Scientist: The target is the mercuric resistance operon regulatory protein: MAASAMTISRLAATAGVHVETVRYYQRRGLLSEPERPMGSVRRYGPDDVGRLQFIRRAQAMGFSLDEIVGLLEVRGQRACEETRQLTERKLAEVRRRLGELRQLEADLEHLVDECRHVVTGAPCPTLDLLAQPAEKKKRVSGF

The starting design is a 63-residue minibinder: MTKRERIRRMRERLRQLERMLIAGDPRVEYQLVQFAEEEGDPDVRKLYFERFYEIVERFLRSQ

Co-folded model of the target and the binder:
């Protein structure tokens, strides 16, 4: 085949994803679904491979699919400023999450330390919280 | 891994995704695709996405 035309299965394999993931991206509007020739299958090209790989890389960096739609639009327009703004917002979100995790780490360290100091016979607050299997009733395995 | 075990894992992930959807967690779609890419059985992958679409429909009707 002289053209870069490929089936959805070949596209998925070339991009390193499963076909179902490609179809999900199409449903979400991130990848075009080309027209099906009569009596044949839909054909894809190298631009679709590049778009899939872009989407996958952006997801791994933490962008939502809605944010990725925005990145794809500005990339087609070569608008570096808009891309920078989207990326800066993502960075701020990541920093906020890191701060939340650092606070959680500090809280857990304090609870661990409090359990050590409570060993002298007082009830252990951390153990009491952990010992509540919570709102989920344990189901008997096998019924 | 047996197909029964794959379906059990799929159902556990779908329950997690539904909780994330209800909570408004922006990572829901990343987690959705992550499981699909790790699942080697195409029948399970197809069922997984079908069940996720049903979850989204129920969620949207409840808004």
């Amino acid at each position: 085949m002289a053209a870069s035309a490929m089936t959805i299965s070949r596209l998925a394999a070339t991009a390193g994803v499963h076909v179902e993931t490609v179809r999900y991206y199409q449903r979400r509007g991130l990848l075009s679904e080309p027209e099906r020739p009569m009596g044949s299958v839909r054909r894809y090209g190298p631009d679709d491979v590049g778009r899939l790989q872009f989407i996958r890389r952006a997801q791994a960096m933490g962008f939502s699919l809605d944010e990725i739609v925005g990145l794809l639009e500005v990339r087609g327009q070569r608008a570096c400023e808009e891309t920078r703004q989207l990326t800066e917002r993502k960075l701020a979100e990541v920093r906020r999450r890191l701060g939340e995790l650092r606070q959680l780490e500090a809280d857990l360290e304090h609870l661990v330390d409090e359990c050590r100091h409570v060993v002298t016979g007082a009830p252990c607050p951390t153990l009491d919280l952990l010992a509540q299997p919570a709102e989920k009733k344990k189901r008997v395995s096998g019924f | 891994m047996t197909k029964r075990e794959r379906i059990r894992r799929m159902r556990e992930r779908l329950r997690q995704l539904e909780r994330m959807l209800i909570a408004g967690d922006p990572r829901v779609e990343y987690q959705l695709v992550q499981f699909a890419e790790e699942e080697g059985d195409p029948d399970v992958r197809k069922l997984y996405f079908e069940r996720f679409y049903e979850i989204v429909e129920r969620f949207l009707r409840s808004q």

Where do they meet?

Colleague: The site includes the target's helical Glu20, Thr21, Tyr24, Arg27 and Arg28, with Val17 and His18 in an adjacent loop. It extends to Arg56, Gln59, Ala60 and Leu65. The binder presents its second and third helices. Every structure and binding effect here is computed, not measured. Each mutant is compared with the reference, the best design up to that point.

Scientist: Binder Glu37 rests against target Val17 and Thr21, and hydrogen-bonds to Thr21 and the His18 backbone. What does Glu37Arg do?

Colleague: The predicted effect is strongly negative, and no reliable bound arrangement emerges. Arginine is longer and donates hydrogen bonds where glutamate accepts them, so it probably cannot serve the same partners.

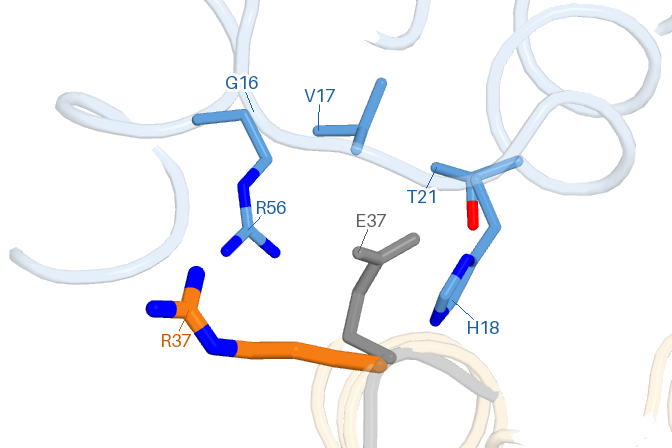
Glu37Arg overlaid on the reference pose, with the old side chain gray, the new one orange, and target residues including Val17, His18 and Thr21 blue. In every panel, a dashed line is a polar contact in that particular model; the discussion ignores those that don't recur across predictions.

Scientist: Binder Arg27 lies near the like-charged target Arg97, and binder Glu39 grazes target His18. What about Arg27Pro/Glu39Leu?

Colleague: This pair has a large negative predicted effect, leaving the binder's placement uncertain. Proline might disturb the second helix, and leucine removes a surface charge, but this mutant cannot separate the two.

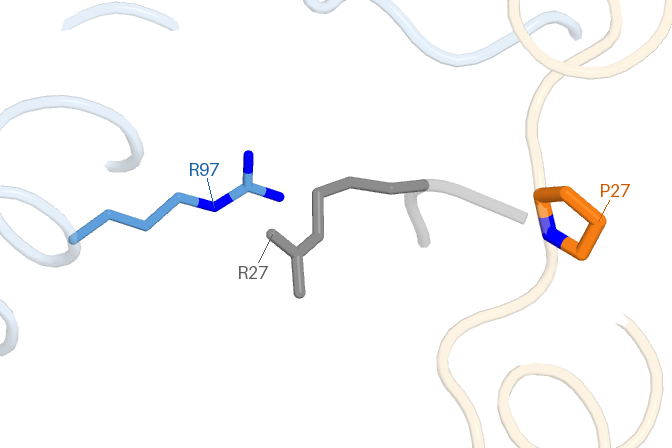
Arg27Pro overlaid on the reference pose, with target Arg97.

Scientist: Binder Tyr53 lies against target Tyr24 and Arg27. How does Tyr53Asp fare?

Colleague: Its predicted effect is negative, with no dependable pose. Aspartate may hold its charge too close to the backbone to pair well with the target's Arg27.

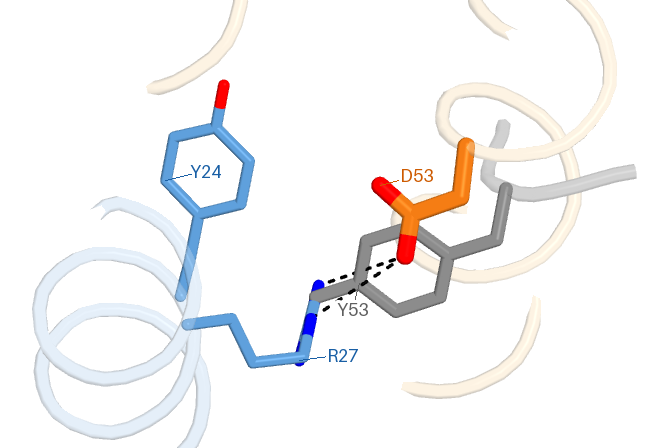
Tyr53Asp with target Tyr24 and Arg27.

Scientist: And Arg19Met, in the binder's first helix, where the arginine has no lasting target contact?

Colleague: The predicted effect is neutral. Methionine makes no lasting contact either, so the charge here seems dispensable.

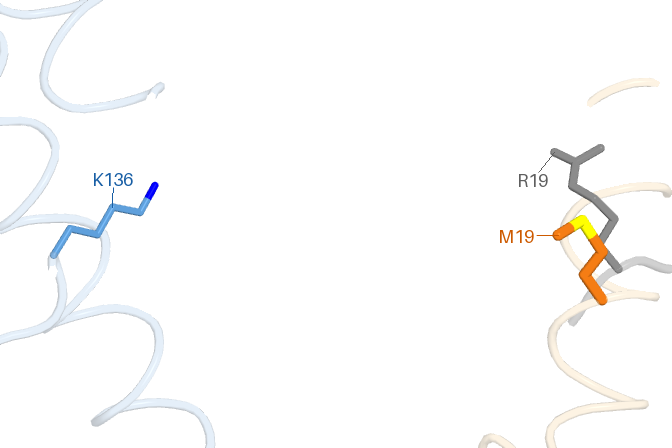
Arg19Met with target Lys136.

Scientist: Arg19Ile/Ala36Phe changes that position along with binder Ala36, which brushes target His18 and Thr21. What happens?

Colleague: The prediction turns sharply negative, and the complex has no trustworthy pose. Since position 19 accepts methionine, I suspect phenylalanine crowds the target, though isoleucine could also contribute.

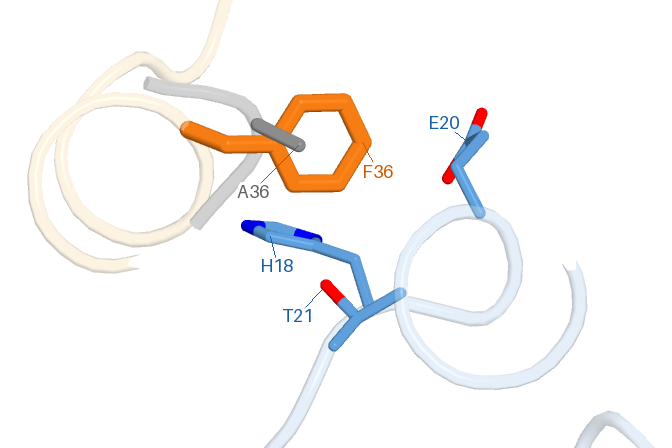
Ala36Phe with target His18, Glu20 and Thr21.

Scientist: What about Glu39Ala alone? That binder loop glutamate only skims target His18.

Colleague: The predicted effect is very negative, with no convincing docked structure. So faint a contact doesn't explain that. Glutamate may support the loop's shape or the overall charge balance.

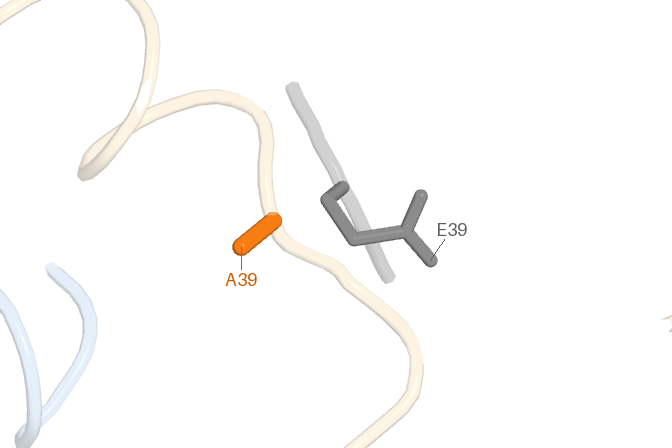
Glu39Ala overlaid on the reference pose, with no target residue close enough to draw.

Scientist: Binder Phe49 sits on target Glu20 and Tyr24. What comes of Phe49Arg?

Colleague: A large negative effect is predicted, and the binder finds no clear placement. Arginine could in principle pair with Glu20, but it probably cannot replace the flat, nonpolar ring against Tyr24.

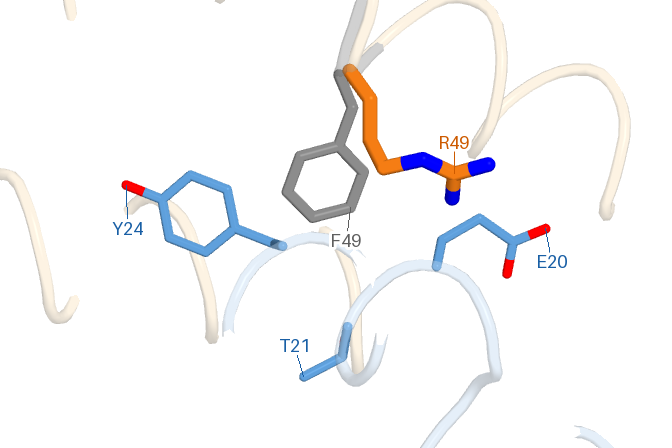
Phe49Arg overlaid on the reference pose, with target Glu20, Thr21 and Tyr24.

Scientist: How about Tyr53Asn, again replacing the binder ring that meets target Tyr24 and Arg27?

Colleague: The predicted effect is negligible. Asparagine only grazes the target's Arg27, while binder Phe49 picks up contact with target Thr21. The ring is evidently not essential. As asparagine and aspartate are similar in size, aspartate's trouble probably lies in where it puts a charge.

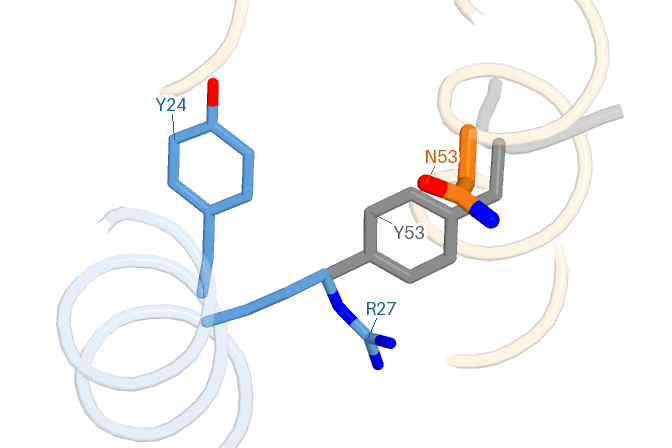
Tyr53Asn with target Tyr24 and Arg27.

Scientist: Leu60, late in the binder's third helix, has no persistent target contact. What does Leu60Lys give?

Colleague: The predicted effect is positive, and this mutant becomes the reference. Lysine doesn't engage the target either, so contacts offer no explanation. A charged side chain may simply suit that part of the binder's surface.

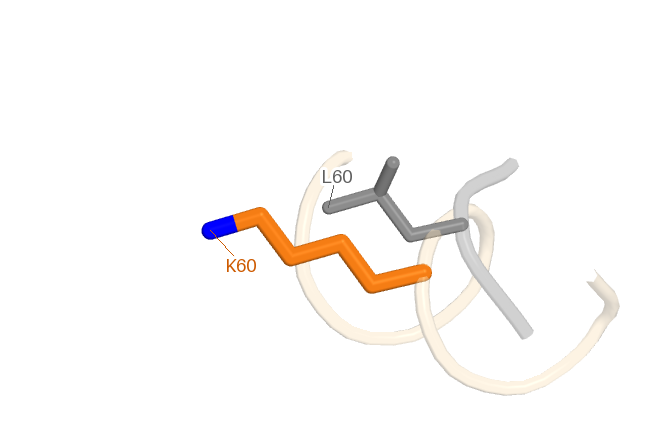
Leu60Lys, with no target residue close enough to draw.

Scientist: Binder Ala36 lightly touches target His18 and Thr21. Binder Arg45 lies against His18 and Glu20 and forms a salt bridge with the latter. What about Ala36Leu/Arg45Tyr?

Colleague: Together they have a strongly negative predicted effect, and the pose is unresolved. Tyrosine cannot keep the salt bridge, and leucine adds bulk where there may be little room. Either could be responsible.

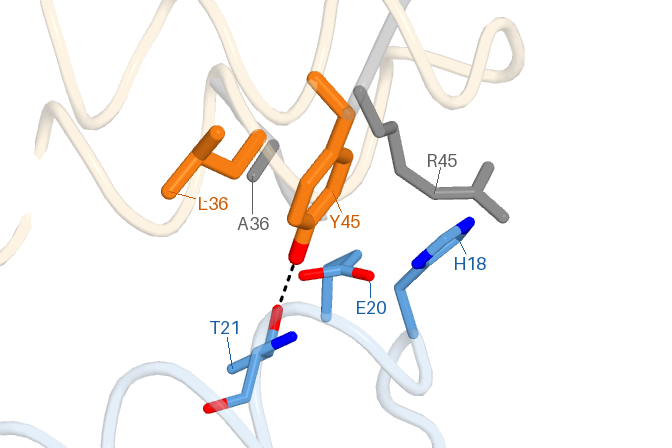
Ala36Leu/Arg45Tyr with target His18, Glu20 and Thr21.

Scientist: And Gln31Ile, at a second-helix position in the binder with no steady hold on the target?

Colleague: Here the predicted effect is positive, so Ile31 joins Lys60 in the reference. Isoleucine makes no steady contact itself. However, binder Glu37 trades its hydrogen bond to the target His18 backbone for one to the side chain, and binder Phe49 gains contact with target Thr21. The substitution may subtly reseat the helices.

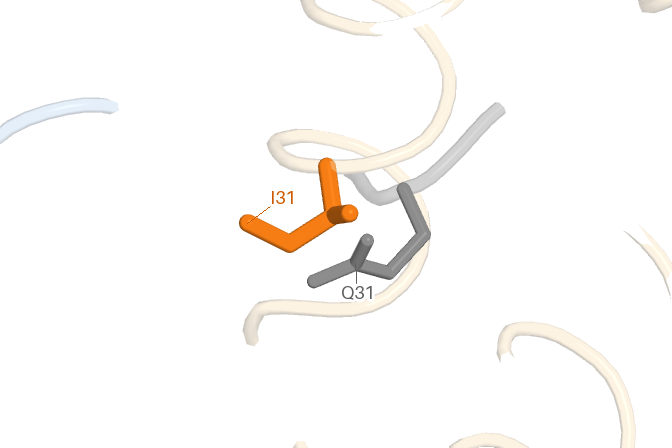
Gln31Ile, with no target residue close enough to draw.

Scientist: Binder Phe49 now covers target Glu20, Thr21 and Tyr24. What is the result of Phe49Ile?

Colleague: It is strongly negative in the prediction. Isoleucine keeps only Tyr24, and although binder Val33 also gains contact with that tyrosine, this does not compensate. Being nonpolar seems insufficient here, and the ring's breadth probably matters.

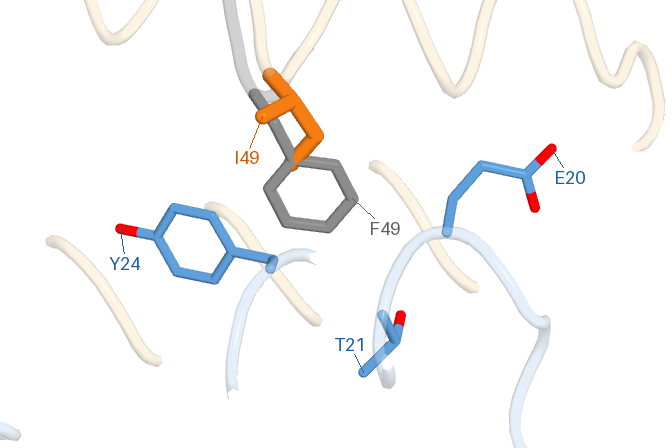
Phe49Ile with target Glu20, Thr21 and Tyr24.

Scientist: Binder Gln34 has no stable target contact, and binder Tyr53 currently leans on target Arg27. What does Gln34Asn/Tyr53Glu do?

Colleague: The pair has a positive predicted effect, and both enter the reference. Asn34 hydrogen-bonds to target Arg56. Glu53 lies against target Tyr24 and forms a salt bridge with target Arg27. Glutamate is a carbon longer than aspartate, which may let its charge reach the arginine comfortably. Neither substitution is isolated, so the credit goes to the pair.

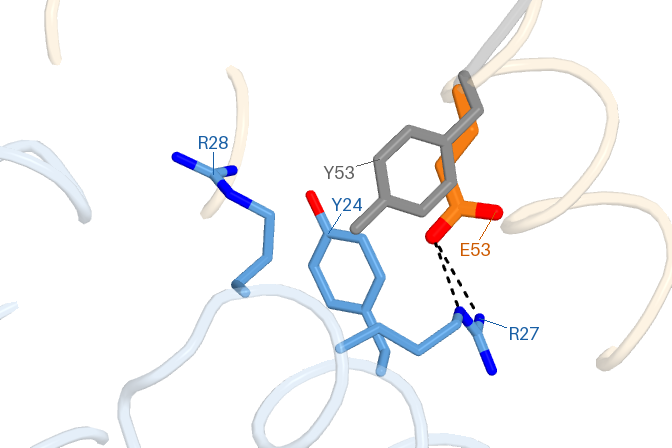
Tyr53Glu with target Tyr24, Arg27 and Arg28.

Scientist: What about Gln16Ile/Ile55Met, in the binder's first and third helices? Neither original residue regularly meets the target.

Colleague: The predicted effect is essentially nil, and the reference stays. Both replacements also lack steady target contacts, which probably explains the tolerance.

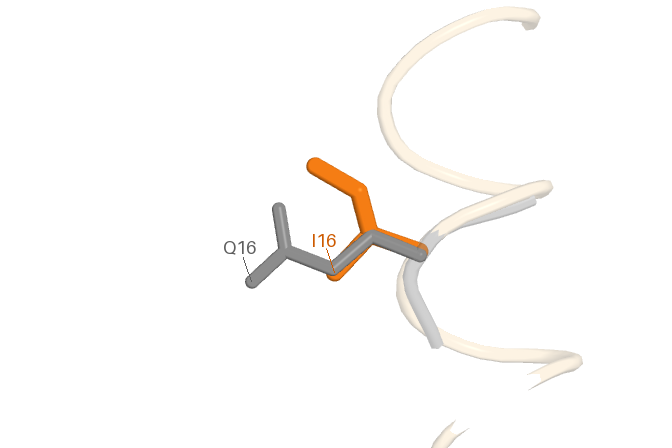
Gln16Ile, with no target residue close enough to draw.

Scientist: Binder Glu37 now nestles against target Val17 and His18, hydrogen-bonding to Thr21 and to both the backbone and side chain of His18. How does Glu37Ala compare?

Colleague: A negative effect is predicted. Only a backbone hydrogen bond with His18 remains. Alanine likely fits but cannot supply the carboxylate's network, whereas arginine brings extra bulk and the opposite charge as well.

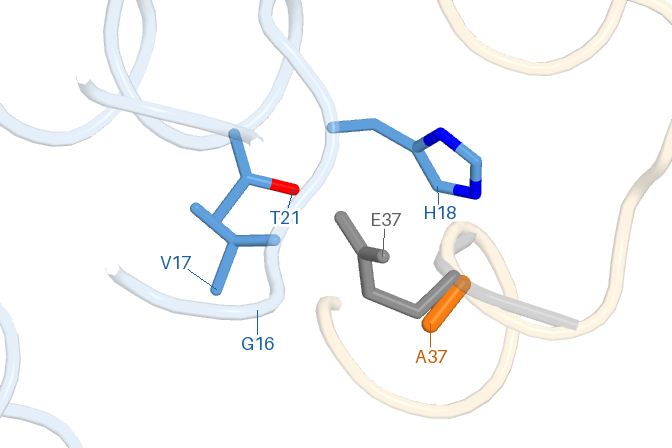
Glu37Ala with target Gly16, Val17, His18 and Thr21.

Scientist: Binder Tyr30 rests on target Gln59 and Ala60. What happens with Tyr30Glu?

Colleague: The predicted effect is large and negative. Glutamate scarcely reaches Gln59. Binder Asn34 loses its bond to target Arg56, and binder Glu37 loses its bond to the His18 side chain. Gains elsewhere, a backbone bond for Glu37 and packing of binder Glu53 on target Arg27, don't make up for it. The ring probably steadies this side of the interface.

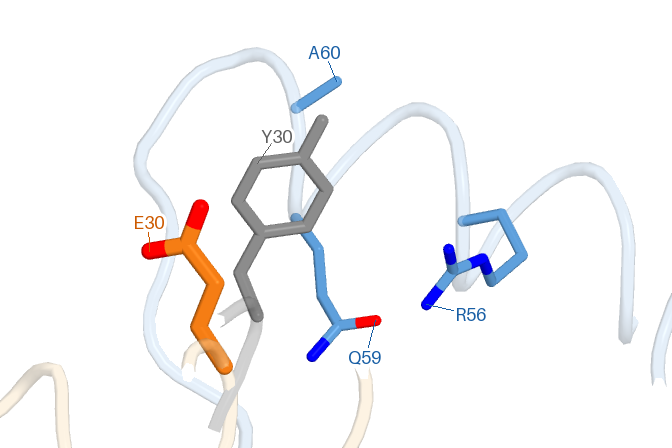
Tyr30Glu with target Arg56, Gln59 and Ala60.

Scientist: And Asp43Glu, early in the binder's third helix, where aspartate has no consistent target partner?

Colleague: The prediction shows no appreciable effect. Glutamate keeps the charge and likewise finds no partner, so the extra length seems immaterial.

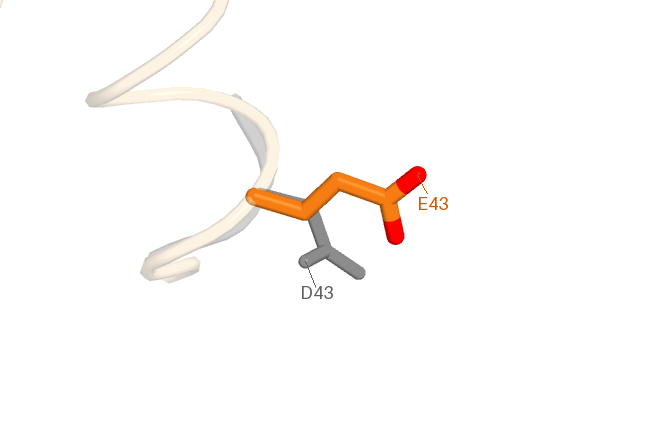
Asp43Glu, with no target residue close enough to draw.

Scientist: Binder Arg27 is still near target Arg97, and binder Tyr30 lies on target Gln59 and Ala60. What does Arg27Asp/Tyr30Ile do?

Colleague: Its predicted effect is markedly negative. Asp27 just brushes target Gly62 without pairing with Arg97, and Ile30 contacts target Ser64 instead. Binder Glu29 now packs against target Arg28 but approaches the like-charged target Asp66. Binder Val33 loses target Tyr25, and the Asn34 bond to Arg56 disappears. The binder seems to shift. Losing the ring would fit the Tyr30Glu result, though Asp27 may share the blame.

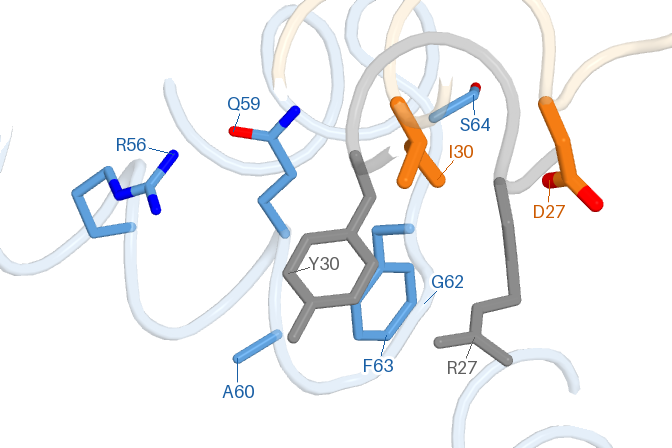
Arg27Asp/Tyr30Ile with target Arg56, Gln59, Ala60, Gly62, Phe63 and Ser64.

Scientist: Which design is best overall?

Colleague: The one carrying Gln31Ile/Gln34Asn/Tyr53Glu/Leu60Lys. Its modelled interface is confident, and the predicted effect relative to the start is strongly positive. Its sequence is: MTKRERIRRMRERLRQLERMLIAGDPRVEYILVNFAEEEGDPDVRKLYFERFEEIVERFKRSQ

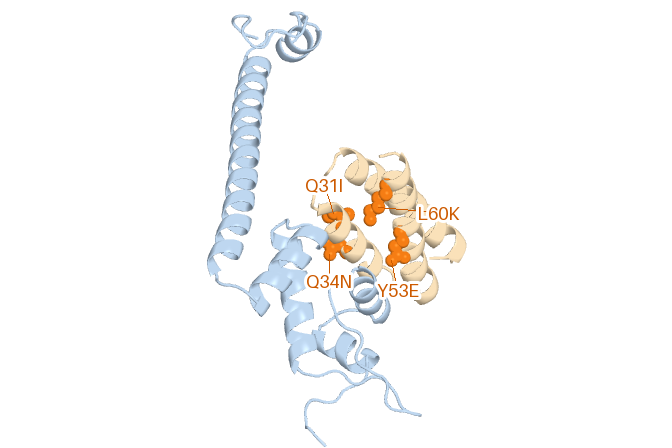
The whole final complex, with the target pale blue, the binder pale orange and the side chains that differ from the start as orange spheres.

Scientist: So what does this target want from a binder?

Colleague: The predictions favor two aromatic rings on the binder: Phe49 across target Glu20, Thr21 and Tyr24, and Tyr30 on target Gln59 and Ala60. They also favor a carboxylate at binder position 37, hydrogen-bonding to target His18 and Thr21. Binder Leu32 and Val33 add nonpolar packing on target Tyr24, though neither is varied here.

Around that core, the favored design pairs binder Arg45 with target Glu20, binder Glu29 with target Arg28, and binder Glu53 with target Arg27, while binder Asn34 hydrogen-bonds to target Arg56. Their separate contributions remain uncertain. Ile31 and Lys60 are favored too, apparently through indirect effects.

The predictions argue against swapping either ring for a charged or branched side chain, removing the glutamate at 37 or 39, or putting aspartate at 53. Binder position 36 is probably best kept small, although that evidence comes only from paired substitutions.